# Fitting a minibinder to a colicin D immunity protein domain

Our starting design is a 74-residue minibinder that rests two helices and a loop against its target, a colicin D immunity protein domain-containing protein from Streptomyces.

Target sequence: MNPRESLLKLIDVFLSGQDRSMQIVSQIEAVTIDYFLDSDVYEILSESVSLYRPGEGLPYMDEEEMAESLEEARRALVDDTGGSE

Starting design: SEEDRKLLREIVKIIIEILRDLIDAVQEEEDEEEAEEILDAIYDLIEILEELGFGKANKRTYEELRRRFEERNQ

Computed backbone of the complex, before any changes:
Amino acid sequence: MNPRESLLKLIDVFLSGQDRSMQIVSQIEAVTIDYFLDSDVYEILSESVSLYRPGEGLPYMDEEEMAESLEEARRALVDDTGGSE
Amino acid sequence: SEEDRKLLREIVKIIIEILRDLIDAVQEEEDEEEAEEILDAIYDLIEILEELGFGKANKRTYEELRRRFEERNQ
Repeated sequence: MNPRESLLKLIDVFLSGQDRSMQIVSQIEAVTIDYFLDSDVYEILSESVSLYRPGEGLPYMDEEEMAESLEEARRALVDDTGGSE
Repeated sequence: SEEDRKLLREIVKIIIEILRDLIDAVQEEEDEEEAEEILDAIYDLIEILEELGFGKANKRTYEELRRRFEERNQ
């Protein structure tokens, strides 16, 4: 599975509610750094992946805030290069 | 207090913005010595984030940038 498809799948695991742990977010972060460091995707996710700690309150982001960031990243992934078909 | 925690979040966001700027700069810097100085600054900011409690995977960013730097200089 290519990096873009891998990242989209991980995002959907979070957004669907299947896994919202820090482990899924850590996997999202790893793919983003390894393959999308030069992309708007990194710019969108850099703050949220650093701030995400569900259940701990401020200063950390919760699940809803993380989901909003991932939805934005998902849109960027779909819009950016999906035009090849 | 809640206001202090909100301020901390805002401070961390500013540090991450600076980090993003340095990441962009190091990838554009052609001078090997200057690029290494930028990498050192990136490492220092990551250590600051860790001290503040926000450094879980930021070392991976440094390791990837270091790897790219060394590949450029072959």

The binder's first helix runs from the target's Leu58 and Pro59, past Leu51 and Glu47, to Asp38. Its loop reaches target Tyr60 and Glu29, and its third helix lies over target Ile33, Asp34 and Leu37.

All structures and outcomes here are computed, not measured. Each round makes one or more replacements in the current lead, the best design so far.

## Round 1: R9F

Arg9, in the binder's first helix, lies against target Leu51 and Pro59, hydrogen-bonds to the backbone of Pro59 and Tyr60, and forms a salt bridge with Glu65. Should we worry that R9F might wreck binding?

Yes, binding is predicted to worsen greatly. No reliable pose emerges, so we can only infer that phenylalanine lacks the charge and hydrogen-bond donors this site needs.

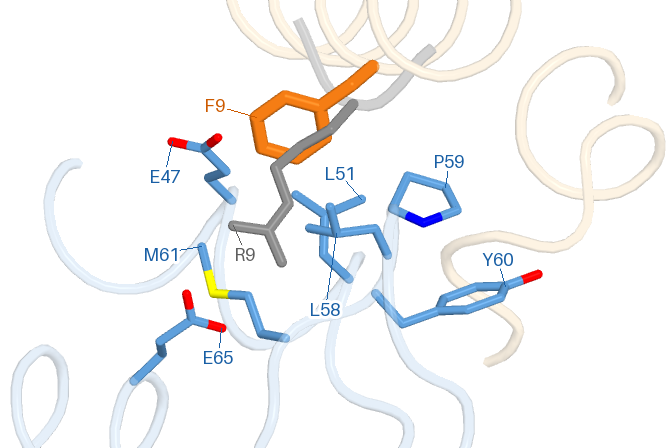
R9F beside target Leu51, Pro59, Tyr60 and Glu65, with the old side chain gray, the new one orange and target residues blue. The close-ups each come from a single predicted structure, whose polar contacts are dashed; the description keeps to bonds found in a majority of the models.

## Round 2: A57Q

Ala57, in the binder's loop, touches target Glu29. Where does A57Q stand relative to the current lead?

Ahead in predicted binding, so we carry it forward. Glutamine still touches Glu29 and hydrogen-bonds to the side chain and backbone of target Ser26, while binder Gly53 gains a backbone bond to target Tyr60. The longer polar side chain probably helps by reaching partners alanine cannot.

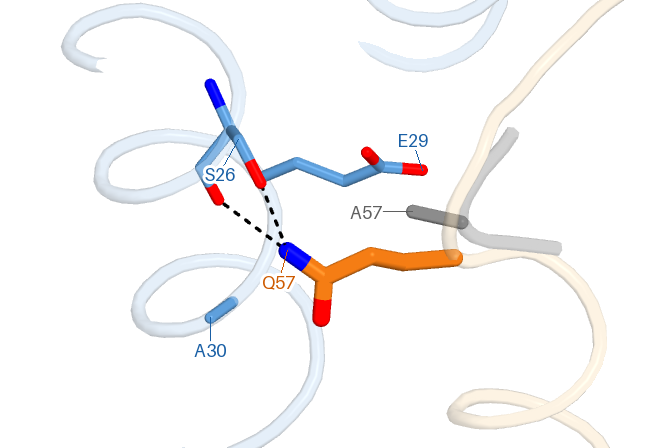
A57Q with target Ser26, Glu29 and Ala30.

## Round 3: I16Y/G55N/T61F

The binder's first-helix Ile16 rests on target Ser46 and Glu47, its loop Gly55 bonds backbone to backbone with target Ser50, and its third-helix Thr61 grazes target Ile33, Leu37 and Tyr42. Does I16Y/G55N/T61F improve recognition?

No, predicted recognition worsens sharply. Tyr16 adds a hydrogen bond to Ser50 and Phe61 packs more fully, but Asn55 has no lasting target contact, and binder Arg9 and Lys13 leave target Leu51. The lost backbone bond is a plausible cause, though the three replacements cannot be separated.

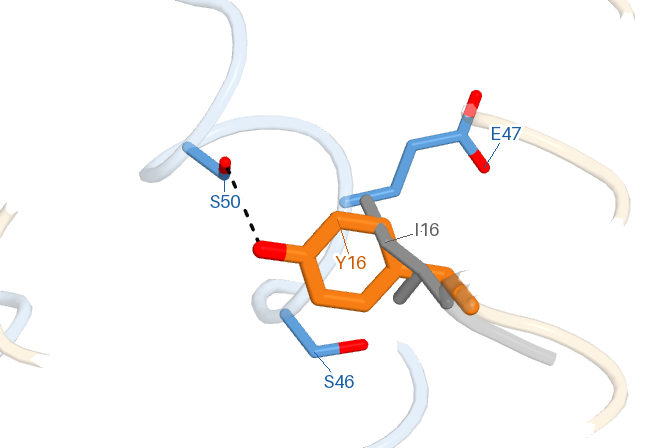
I16Y with target Ser46, Glu47 and Ser50.

## Round 4: R60I

Arg60, in the binder's third helix, covers target Ala30 and Ile33 and forms a salt bridge with Asp34. Is R60I favorable or unfavorable for binding?

Unfavorable, by prediction. Isoleucine only brushes Ile33, and binder Gln57 loses its bond to the backbone of target Ser26. A short, uncharged side chain seems to give up both reach and attraction to Asp34.

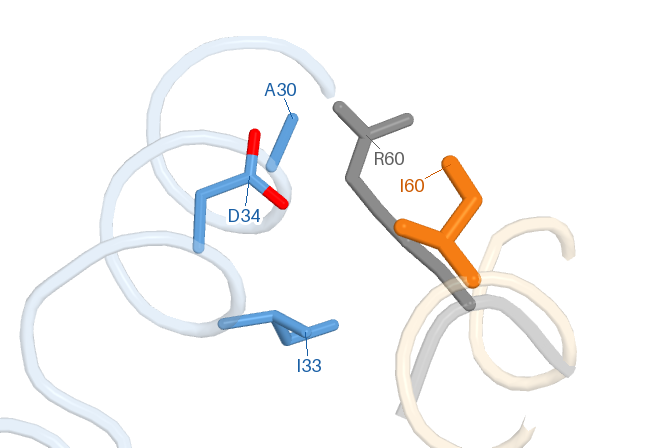
R60I with target Ala30, Ile33 and Asp34.

## Round 5: R60Y

The current lead still has Arg60 paired with target Asp34. Does R60Y undermine what that design does well?

Yes, predicted binding weakens. The tyrosine meets target Ile33 and Asp34 and hydrogen-bonds to the latter, while binder Gln57 again loses its bond to the target backbone. A neutral hydrogen bond is apparently no substitute for this salt bridge.

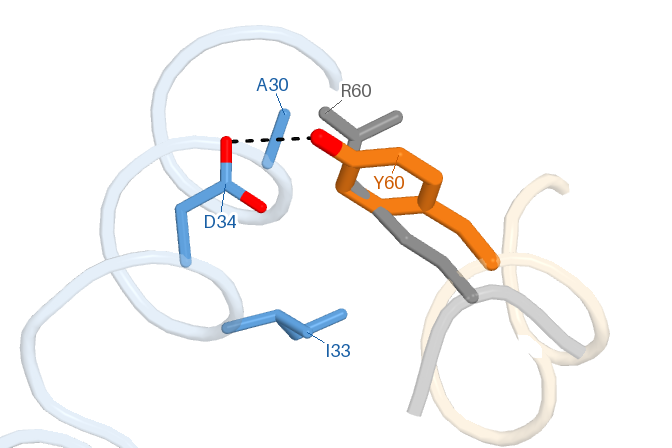
R60Y with target Ala30, Ile33 and Asp34.

## Round 6: L8D

Leu8, in the binder's first helix, sits against target Pro59. Is there reason to fear that L8D harms binding?

Yes, binding is expected to worsen. Aspartate hardly reaches Pro59. Proline's ring offers a nonpolar surface, which likely suits leucine better than a short, charged group that prefers water.

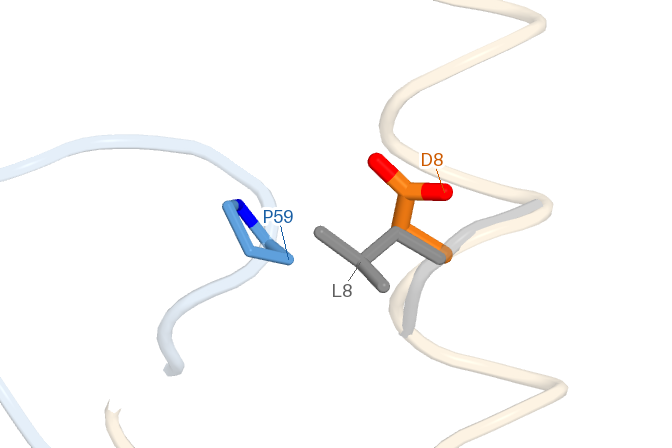
L8D with target Pro59.

## Round 7: L65K

Leu65, in the binder's third helix, contacts target Leu37. How does L65K compare with the current lead?

It falls far behind in predicted binding. Lysine still touches Leu37, but binder Ile23 leaves target Tyr42 and binder Gln27 loses its hydrogen bond to target Asp38. Placing a charge in this hydrophobic patch may unsettle the surrounding interface.

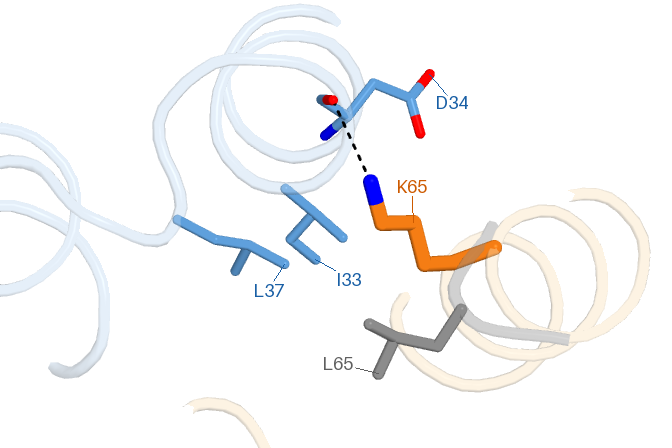
L65K with target Ile33, Asp34 and Leu37, the old binder superimposed on the new pose.

## Round 8: E64V

Glu64, in the binder's third helix, sits near target Asp34, which is also negative. Does E64V confer better recognition?

Yes, predicted recognition improves, and E64V joins A57Q in the current lead. Valine only skims target Ile33, Asp34 and Leu37, so relief from repulsion is a likelier explanation than its own packing. Elsewhere, binder Ile23 settles against target Leu37, and binder Gln57 gains a backbone bond to target Glu29 while losing its bond to the Ser26 backbone.

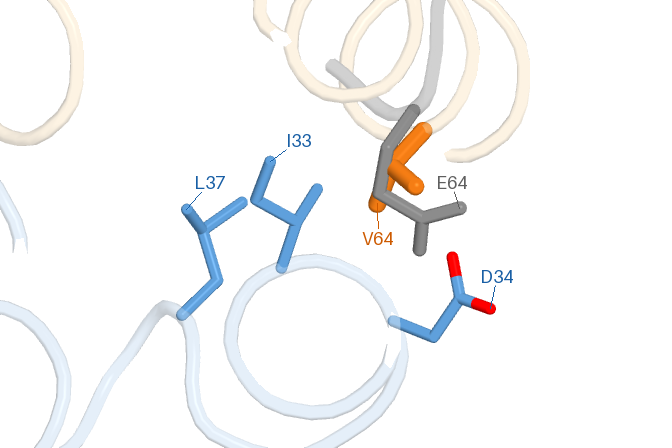
E64V with target Ile33, Asp34 and Leu37.

## Round 9: R9K

Binder Arg9 now touches target Leu51, Pro59 and Met61, bonds to the backbone of Pro59 and Tyr60, and pairs with Glu65. Would you call R9K favorable or unfavorable?

Unfavorable for predicted binding. Lysine keeps the salt bridge and the packing against Pro59 and Met61, but loses Leu51 and the backbone bonds. Charge alone seems insufficient: arginine's broad guanidinium group can serve several acceptors at once.

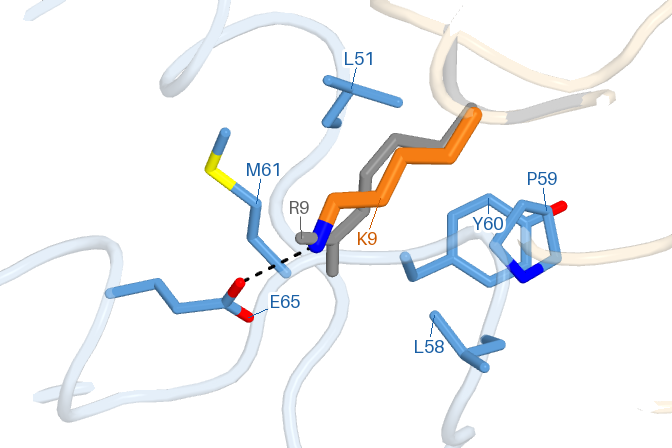
R9K with target Leu51, Pro59, Tyr60, Met61 and Glu65.

## Round 10: R20K/T61I/R67E

The binder's first-helix Arg20 lies on target Tyr42 and Glu43, hydrogen-bonds to Ser46 and pairs with Glu47. In its third helix, Thr61 touches target Leu37, while Arg67 has no regular target partner. Does R20K/T61I/R67E undermine the current lead?

No, it builds on it, with better predicted binding, and all three replacements are carried forward. Lys20 keeps the Ser46 bond, moves the salt bridge to target Glu43 and bonds to that residue's backbone. Ile61 spreads across target Ile33, Leu37 and Tyr42, while binder Glu67 stays unengaged. Fuller hydrophobic packing and the new pairing may both help, but no replacement can take the credit alone.

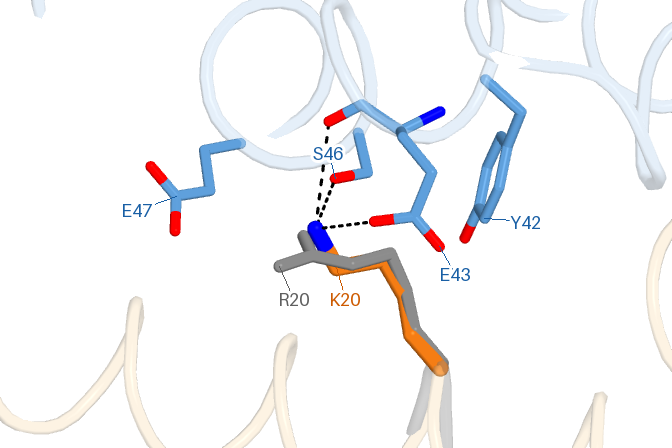
R20K with target Tyr42, Glu43, Ser46 and Glu47.

## Round 11: Q27N

Gln27, in the binder's first helix, hydrogen-bonds to target Asp38. Should we worry about Q27N?

No, predicted binding is about the same, and the current lead keeps Gln27. Asparagine makes the same bond, which suggests that either amide serves, even though binder Lys20 loses its bond to the target backbone and binder Ile23 leaves target Tyr42.

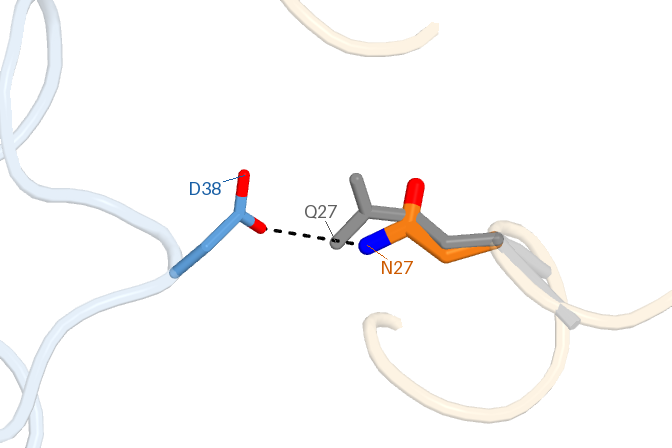
Q27N with target Asp38.

## Round 12: N58R

Asn58, in the binder's third helix, makes only glancing contact with target Glu29, Ile33 and Ser50. Where does N58R stand against the current lead?

Far behind in predicted binding. Arginine hydrogen-bonds to target Tyr42, Ser50 and the Ser46 backbone. However, binder Lys20 loses its bond to Ser46, binder Gln57 its backbone bond to Glu29, and binder Ile61 its contact with target Leu37. The bulky newcomer probably displaces established interactions.

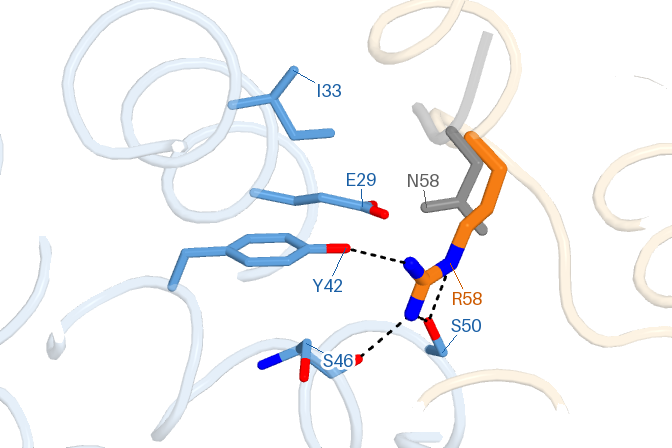
N58R with target Glu29, Ile33, Tyr42, Ser46 and Ser50.

## Round 13: G55H

Gly55, in the binder's loop, shares a backbone hydrogen bond with target Ser50. Does G55H improve recognition?

No, predicted recognition is much worse. Histidine touches and hydrogen-bonds to target Glu29, but the Ser50 bond disappears and binder Arg9 leaves target Leu51. Glycine likely permits a close approach or backbone shape that larger residues prevent, which would also fit round 3.

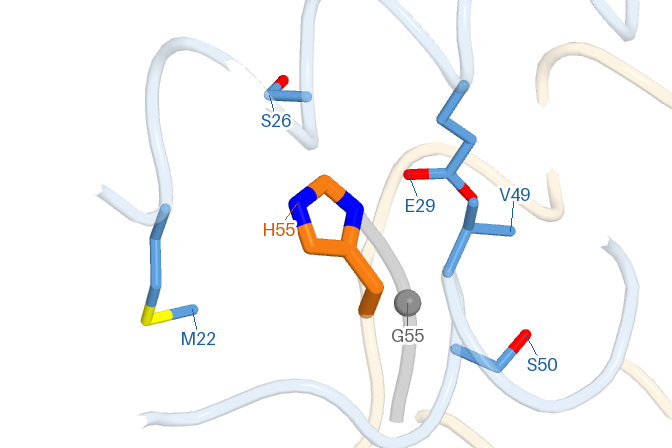
G55H with target Ser26, Glu29 and Ser50.

## Round 14: F54Q

Phe54, in the binder's loop, lies among target Leu51, Pro59 and Tyr60. Is F54Q favorable or unfavorable?

Strongly unfavorable, by prediction. Glutamine merely grazes target Ser50, Leu51 and Tyr60, and binder Arg9 again leaves Leu51. A flexible polar side chain presumably cannot fill this hydrophobic site as the ring does.

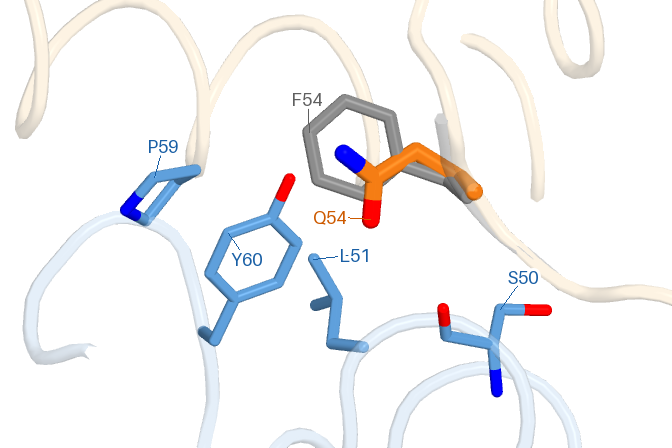
F54Q with target Ser50, Leu51, Pro59 and Tyr60.

## Round 15: R9H/G55Y/K56M

Binder Arg9 holds the target loop around Pro59 and pairs with target Glu65. In the binder's loop, the backbones of Gly55 and Lys56 bond to target Ser50 and Glu29, respectively. Does R9H/G55Y/K56M undermine this arrangement?

Yes, predicted binding drops steeply. His9 touches target Leu58 and Pro59 and bonds to the Pro59 backbone, but makes no salt bridge. Tyr55 bonds to target Ser26 instead of Ser50, and Met56 holds no stable target contact. The losses at binder positions 9 and 55 echo earlier rounds, although each replacement's share is unknown.

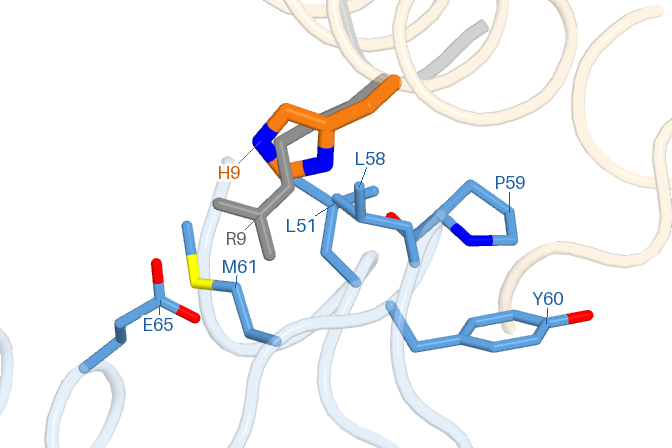
R9H with target Leu58, Pro59, Tyr60 and Glu65.

## Round 16: E2W/F54V/G55L

The binder's first-helix Glu2 brushes target Leu58, its Phe54 contacts target Leu51, Pro59 and Tyr60, and its Gly55 bonds to target Ser50. Should we fear for binding with E2W/F54V/G55L?

Yes, it is predicted to be far worse. Trp2 rests on Leu58, but Val54 reaches only Ser50 and Leu51, and Leu55 loses the backbone bond. Binder Arg9 and Lys13 also leave Leu51. The combined changes in the loop probably outweigh anything tryptophan adds.

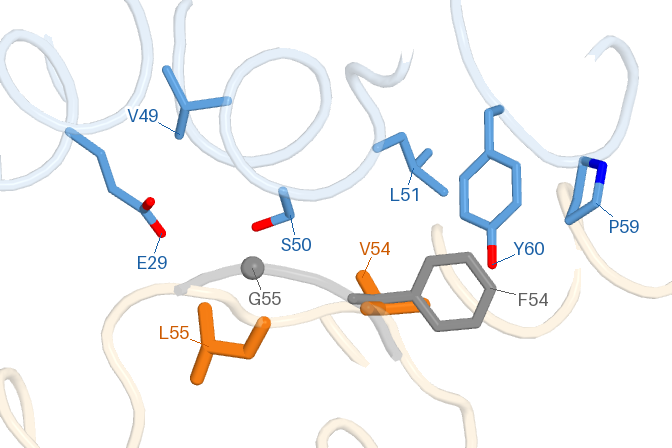
F54V/G55L with target Glu29, Ser50, Leu51, Pro59 and Tyr60.

## What does this target want?

The best design overall carries R20K/A57Q/T61I/E64V/R67E. It is predicted to bind far better than the starting design, with a confidently modelled interface.

Final design: SEEDRKLLREIVKIIIEILKDLIDAVQEEEDEEEAEEILDAIYDLIEILEELGFGKQNKRIYEVLRERFEERNQ

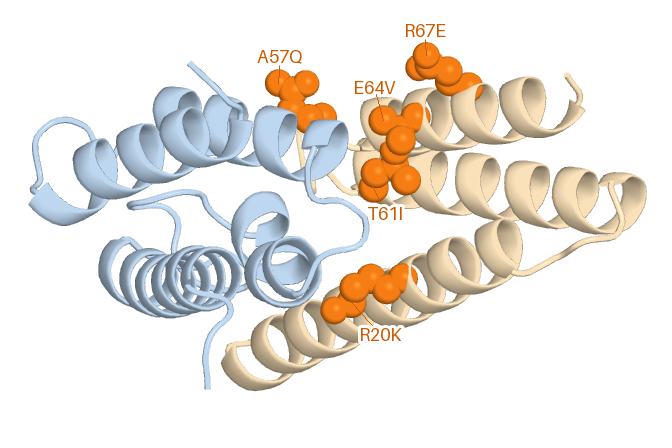
The whole final complex, with the target pale blue, the binder pale orange and side chains that differ from the start as orange spheres.

Around the target's Leu51, Pro59 and Tyr60, the predictions favor arginine at binder position 9, a nonpolar residue at 8 and phenylalanine's ring at 54. In the binder's loop they also favor glycine at 55, for the backbone bond to target Ser50, and glutamine at 57, to reach target Ser26.

Near target Asp34, they favor a positive residue at binder position 60 and uncharged valine over glutamate at 64. Target Leu37 suits leucine at binder position 65. Isoleucine at 61 and lysine at 20 are supported only as a set with R67E, and either amide serves at 27.

The predictions argue against polar or charged groups on the hydrophobic patches, any of the tested side chains at binder position 55, and bulky arginine at 58, where new hydrogen bonds come at the expense of existing contacts.